User: What surface does this minibinder cover on its target, a Tox-ART-HYD1 domain-containing protein from Streptosporangiaceae?

Target: MDVTSDPQSGNPGNKYLSSAPRDDYQVFWHYTRFTSMMSILRGLRLYPSLRKRNGRDARYGDGQYVSDIKPGAMSDAQLSYWLVRAPEASGRFTHYVGINVAELEIIQGREHVFVIPGREALDLTGRVVSWGANDDPIPPGGVAPRFS

Starting binder: MVEELKAQSEQLLEQVERYFPVRGPFDPDKEVVEDILGMTLEEAKEYLEFFAAIVRQNINLKVSDRTRQMYLRVAEAFLELADEKEEEERRRR

A model of the two together, with the target as the first chain:
């Protein structure tokens, strides 16, 4: 049984289109494919989805797209359905990076889909809580490995 | 640089085969292989160093069958890339 560390339950009122700052600890998950996950972990940067480049991937504006669906809670196909309304796109959502978004502005676009607004890369230094394949056990710690 | 990439890829593959043996047959994700085979030598060296550190961190942890298969496929792809770069160098001489 996964013990919740989800501070989102303390945010009363309208769950959509909120721009209020979050608590000082709140984890959301960026679902992606393996090579993208590795690039994110290596660089500790998450690039935004931009409407000019691909409006389908930036339906709720420019920014980093994340979800409140916990790793392991849904299959790849279920993730694809909820995140892009297309179960056949499940190959896009096999891996995840868990991100502490404390003090970041977050806007909810729809159920399970959130955006950190912006046009620049998000610095993930000190923010990575977990990462892995959707069906891996969640590893302890949330910091990318150090090499040097 | 090619010699170093090949040696590191060989060491990584041995480590992956030892600590993350694949359980049963499957058809690995060809897109991951294509992504790696498209790398420059510098990109590959940086990715390989980071990936090797990830593999090393997970040696004593449980991982999914998907992850075991991905580790093997990635390690094989880097060795294949190293072989291709080595052959390219040989042709230029």
């Amino acid at each position: 049984m996964d013990v919740t560390s989800d501070p989102q339950s303390g945010n009363p009122g309208n769950k959509y289109l909120s721009s209020a700052p979050r608590d000082d600890y709140q984890v959301f998950w960026h679902y992606t494919r393996f090579t993208s996950m590795m690039s994110i972990l290596r660089g500790l940067r998450l690039y935004p989805s931009l409407r000019k480049r691909n409006g389908r991937d930036a339906r709720y504006g420019d920014g980093q797209y994340v979800s409140d669906i916990k790793p392991g809670a849904m299959s790849d196909a279920q993730l694809s359905y909820w995140l892009v309304r297309a179960p056949e796109a499940s190959g896009r959502f096999t891996h995840y990076v868990g991100i502490n978004v404390a003090e970041l502005e977050i806007i909810q676009g729809r159920e399970h889909v959130f955006v950190i607004p912006g046009r620049e890369a998000l610095d993930l230094t000190g923010r990575v809580v977990s990462w892995g394949a959707n069906d891996d056990p969640i590893p302890p710690g949330g910091v990318a490995p150090r090499f040097s | 640089m090619v010699e170093e990439l090949k040696a590191q890829s060989e060491q990584l593959l041995e480590q992956v085969e030892r600590y993350f043996p694949v359980r049963g047959p499957f058809d690995p994700d060809k897109e991951v292989v294509e992504d790696i085979l498209g790398m420059t030598l510098e990109e590959a060296k940086e990715y390989l160093e980071f990936f090797a550190a990830i593999v090393r961190q997970n040696i004593n942890l449980k991982v999914s069958d998907r992850t075991r298969q991905m580790y093997l496929r990635v390690a094989e792809a880097f060795l294949e890339l190293a072989d291709e770069k080595e052959e390219e160098e040989r042709r230029r001489r």

Expert: It covers the target's helical face from Phe34 to Arg42, neighboring Trp131 and Phe147, and an acidic loop bearing Asp135 and Asp136. All structures and binding changes here are computed, with no measurement to confirm them. Each design is compared with the parent, the best binder so far.

User: Binder Glu31 grazes target Arg33, while Gln57 and Asn58 graze target Trp131. True or false: Glu31→Val + Gln57→Ile + Asn58→Tyr binds less well than the parent.

Expert: True, as predicted. Val31 meets target Arg33, and Ile57 and Tyr58 cover Trp131 and Pro139. But binder Ser64 loosens against the acidic loop and Arg66 loses its hydrogen bond to target Thr94's backbone, perhaps outweighing those gains.

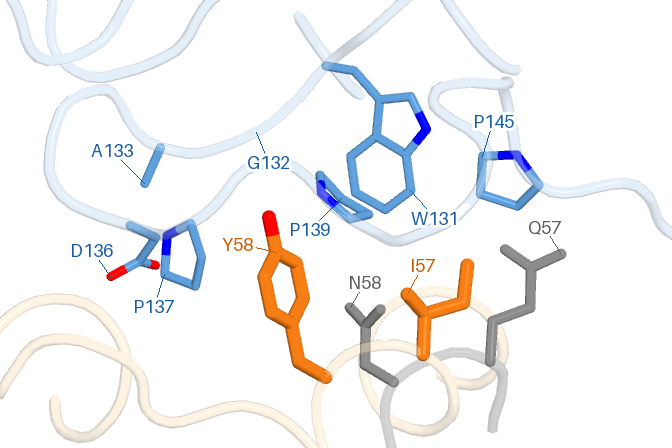
Gln57→Ile and Asn58→Tyr near target Trp131 and Pro139, with old side chains gray, new ones orange and target residues blue. Each close-up shows one of several predicted models, with close polar atoms joined by dashes; some don't hold up in repeat predictions, and the text doesn't count them.

User: Phe51, in binder helix 3, rests on target Phe34 and Met38. Is Phe51→Val a weaker or stronger partner?

Expert: Much weaker, the prediction suggests, with no reliable pose. Valine is probably too short to fill this hydrophobic spot.

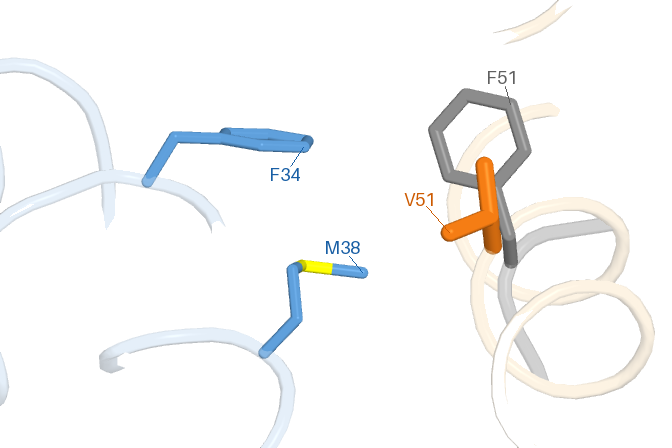
Phe51→Val beside target Phe34 and Met38.

User: Binder Tyr47 lies across target Met38, Ser39 and Arg42, hydrogen-bonding to Ser39. Should Tyr47→Glu + Glu31→Ser, which also changes the residue near target Arg33, count as gaining binding?

Expert: No, it is predicted to lose binding, and its placement is uncertain. A charge beside Met38 may be unwelcome, though neither substitution is isolated.

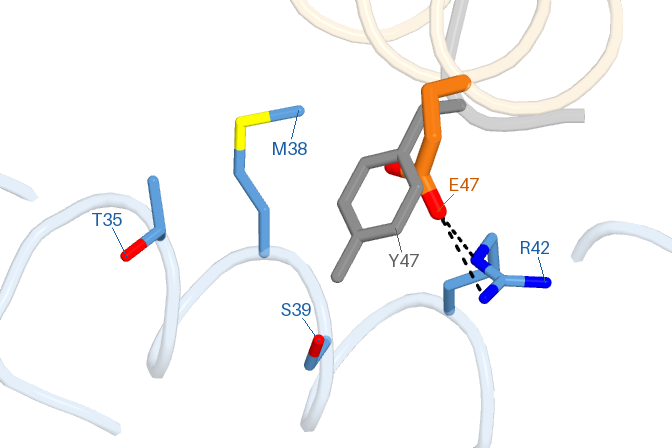
Tyr47→Glu near target Met38, Ser39 and Arg42.

User: Would I regret ordering Phe51→Tyr, at that contact with target Phe34 and Met38?

Expert: Probably; predicted binding falls sharply and no pose is convincing. The added hydroxyl may be hard to accommodate among nonpolar neighbors.

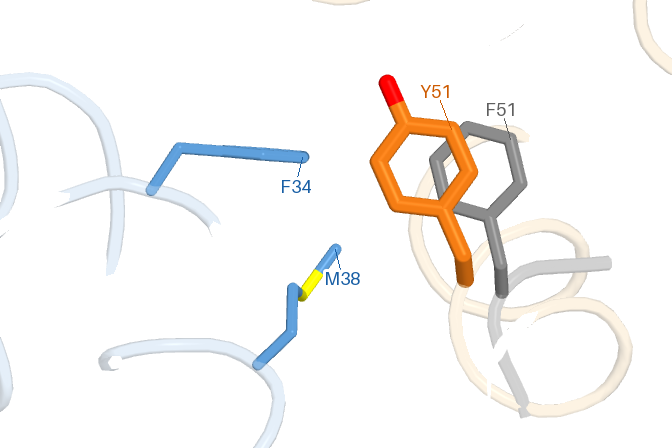
Phe51→Tyr beside target Phe34 and Met38.

User: Quick question: Thr67, in binder helix 4, hydrogen-bonds to target Asp136. Does Thr67→His improve binding?

Expert: No, computed binding is far worse, without a dependable pose. Histidine can donate a hydrogen bond, but its ring likely misses threonine's geometry.

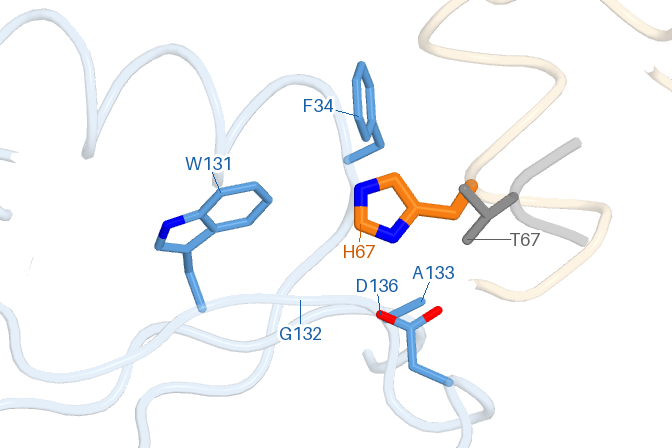
Thr67→His near target Ala133 and Asp136.

User: Val63, in a binder loop, brushes target Asp136 and Pro137. Would Val63→Trp compromise the hold?

Expert: Yes, severely in the prediction, which settles on no clear arrangement. Such a large ring might crowd the two loops apart.

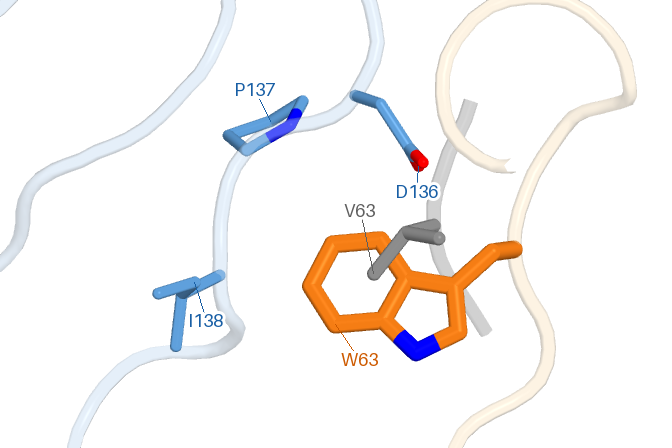
Val63→Trp beside target Asp136 and Pro137.

User: True or false: Thr67→Asn, replacing that hydrogen-bond partner of target Asp136, weakens binding.

Expert: True, it is expected to bind far less well, with no trustworthy pose. Like histidine, asparagine is polar, so threonine's short reach and shape seem to matter.

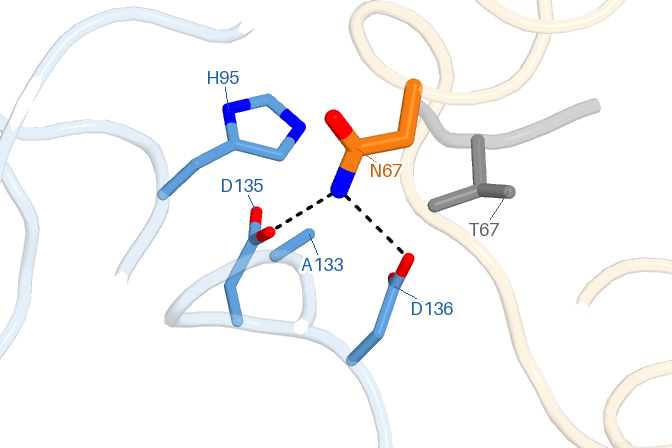
Thr67→Asn near target Asp135 and Asp136.

User: Binder Tyr47 sits on the target helix, Glu49 has no steady contact, and Ile54 meets target Met38 and Trp131. Is Tyr47→Trp + Glu49→Met + Ile54→Trp weaker or stronger?

Expert: Weaker, by prediction, and the docking is unresolved. The tryptophans may overfill the interface, but the blame cannot be divided.

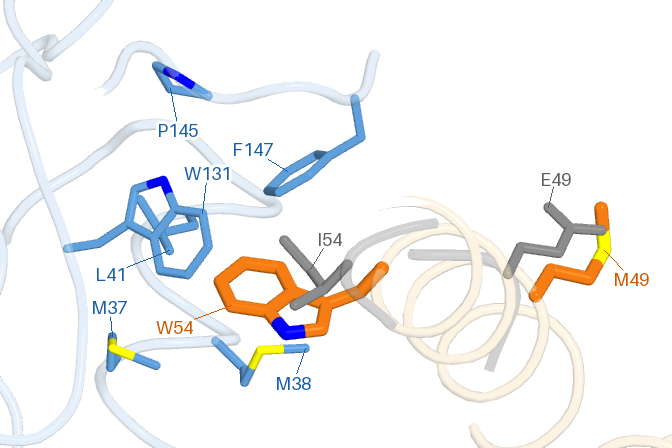
Ile54→Trp and Glu49→Met near target Met38, Trp131 and Phe147.

User: Ala53, in binder helix 3, has no steady target contact. Is Ala53→Lys a gain-of-binding variant?

Expert: Yes, it gains predicted binding and becomes the parent. The contacts don't explain why: Lys53 finds no lasting partner, and binder Asp35 loses its salt bridge to target Arg33.

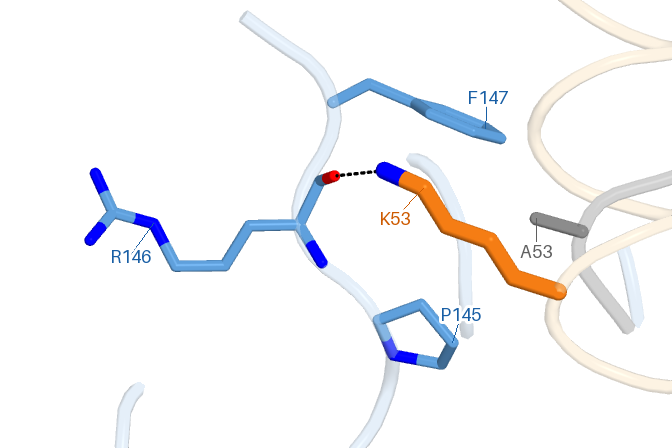
Ala53→Lys near target Pro145, Arg146 and Phe147.

User: Binder Asp35 and Glu46 now just brush target Thr35 and Arg42, respectively, while Phe50 nestles among target Met38, Leu41, Arg42 and Phe147. Would I regret Asp35→Ser + Glu46→Asp + Phe50→Tyr?

Expert: Probably; modelled binding is much worse and the pose is uncertain. A hydroxyl in Phe50's largely nonpolar pocket is a plausible cause, though the other substitutions could contribute.

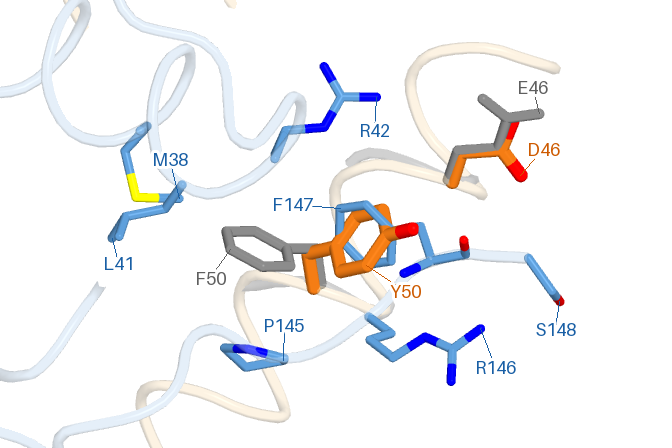
Phe50→Tyr and Glu46→Asp, laid onto the parent's pose, near target Leu41, Arg42 and Phe147.

User: Arg66, in binder helix 4, forms salt bridges with target Asp76 and Asp135 and hydrogen-bonds to Thr94's backbone. Does Arg66→Lys bind better?

Expert: No, predicted binding drops steeply, leaving no credible pose. Lysine keeps the charge but probably cannot span these partners as arginine's broad guanidinium group does.

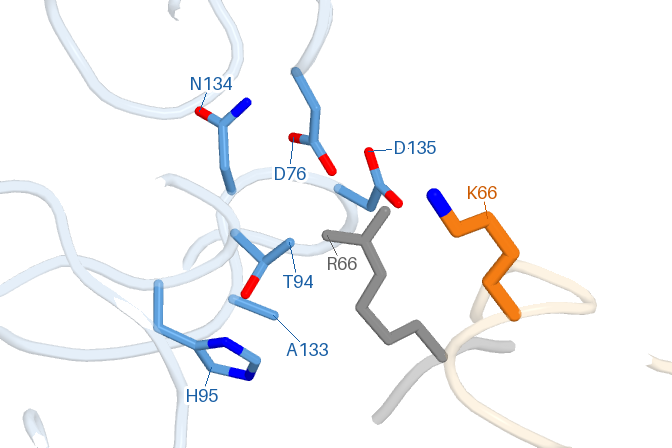
Arg66→Lys among target Asp76, Thr94 and Asp135.

User: Would Asn58→Arg, where binder helix 3 lightly touches target Trp131, compromise the hold?

Expert: Unlikely; the hold is predicted to tighten, making this the parent. Arg58 lies against Trp131, hydrogen-bonds to its backbone and forms a salt bridge with target Asp136. A long cationic side chain seems suited to this aromatic and acidic corner.

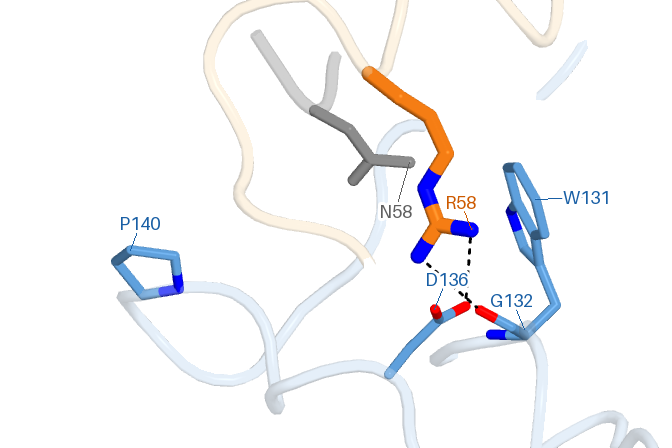
Asn58→Arg near target Trp131 and Asp136.

User: Binder Ile54 now contacts target Trp131 and Phe147, Lys62 skims Pro137, and Arg66 bridges Asp76 and Asp135. True or false: Ile54→Leu + Lys62→Asn + Arg66→Trp weakens binding.

Expert: True, greatly so in the prediction. Leu54 meets target Met38 and Trp131, and Asn62 meets Pro137. Trp66 rests on target Thr94 and His95 without arginine's salt bridges, and binder Arg58 loses its own. Given the lysine result, losing Arg66 is the likeliest cause.

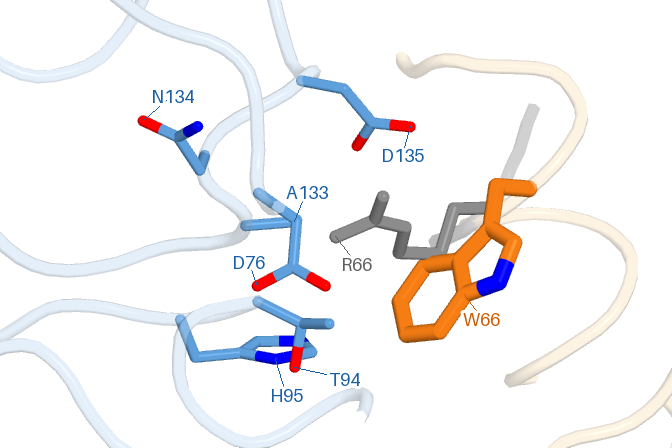
Arg66→Trp near target Asp76, Thr94, His95 and Asp135.

User: In this parent, Phe51 touches target Met38, and Lys62 still skims Pro137. Is Phe51→Tyr + Lys62→Glu weaker or stronger?

Expert: Weaker, the modelling indicates. Tyr51 keeps the Met38 contact and Glu62 leans on Pro137, so the contacts reveal little. The hydroxyl is suspect, since it also hurts alone.

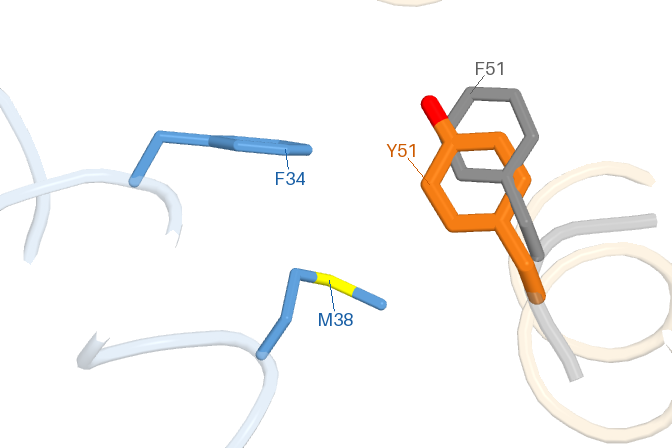
Phe51→Tyr beside target Phe34 and Met38.

User: Binder Tyr47 now rests on target Met38, Leu61 has no steady contact, and Met70 touches target Phe34. Does Tyr47→Ser + Leu61→Arg + Met70→Leu gain binding?

Expert: Yes, in the prediction, and all three carry forward. Ser47 only grazes target Met38 and Arg42, Arg61 reaches Pro139, and Leu70 stays on Phe34. Binder Lys53 gains target Phe147, Ile54 gains Phe34, and Asp35 recovers its salt bridge, although Arg58's salt bridge and Arg66's backbone hydrogen bond are absent. The binder may sit better overall, but no single substitution earns the credit.

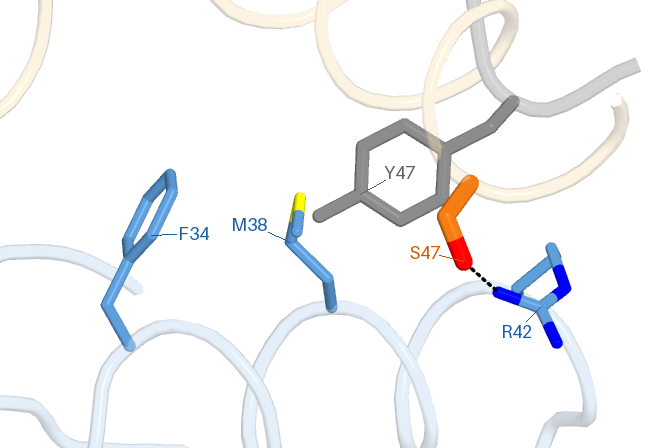
Tyr47→Ser near target Met38 and Arg42.

User: Binder Gln57 lies against target Trp131, and Lys62 brushes Pro137. Would I regret Gln57→Ala + Lys62→Pro?

Expert: No, predicted binding improves, and both are kept. Ala57 retains Trp131, Pro62 settles against Pro137, and binder Arg61 reaches target Pro145. Proline may stiffen the loop while alanine favors the helix, though their effects aren't separated.

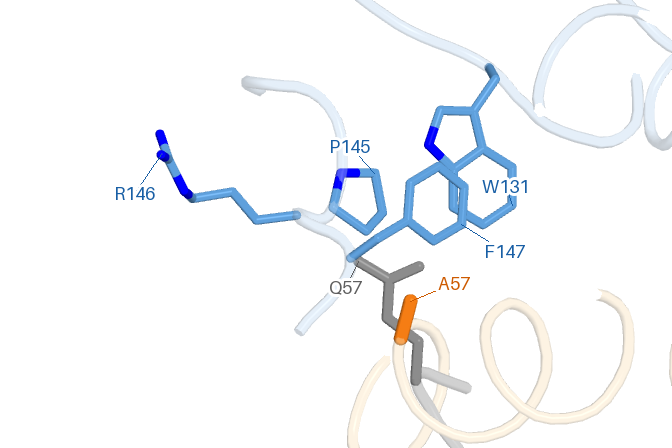
Gln57→Ala near target Trp131 and Pro145.

User: Which design is best overall?

Expert: That last one, with a confidently modelled interface and predicted binding far better than the start. It carries Tyr47→Ser + Ala53→Lys + Gln57→Ala + Asn58→Arg + Leu61→Arg + Lys62→Pro + Met70→Leu.

Final binder: MVEELKAQSEQLLEQVERYFPVRGPFDPDKEVVEDILGMTLEEAKESLEFFAKIVRARINRPVSDRTRQLYLRVAEAFLELADEKEEEERRRR

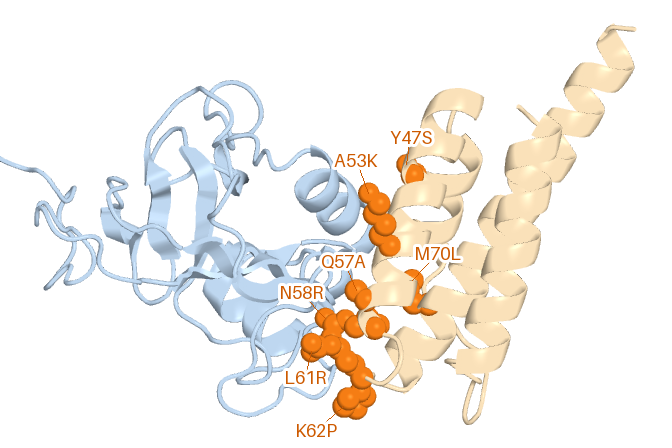
The final complex, with target pale blue, binder pale orange and side chains that differ from the start as orange spheres.

User: What does this target want from a binder?

Expert: The predictions favor nonpolar side chains over target Phe34, Met38, Leu41, Trp131 and Phe147, supplied by binder Phe50, Phe51, Ile54 and Leu70. The acidic side calls for precise polar partners: binder Arg66 for target Asp76 and Asp135, and Ser64 and Thr67 for hydrogen bonds to Asp136.

Around the edge, they favor binder Arg58 against target Trp131 and Lys53 near Phe147. Small residues at binder 47 and 57, arginine at 61 and proline at 62 are supported only in combination. They disfavor shrinking Phe51 or giving it a hydroxyl, putting tryptophan at 63, and replacing Arg66 or Thr67, even with residues of similar charge or polarity.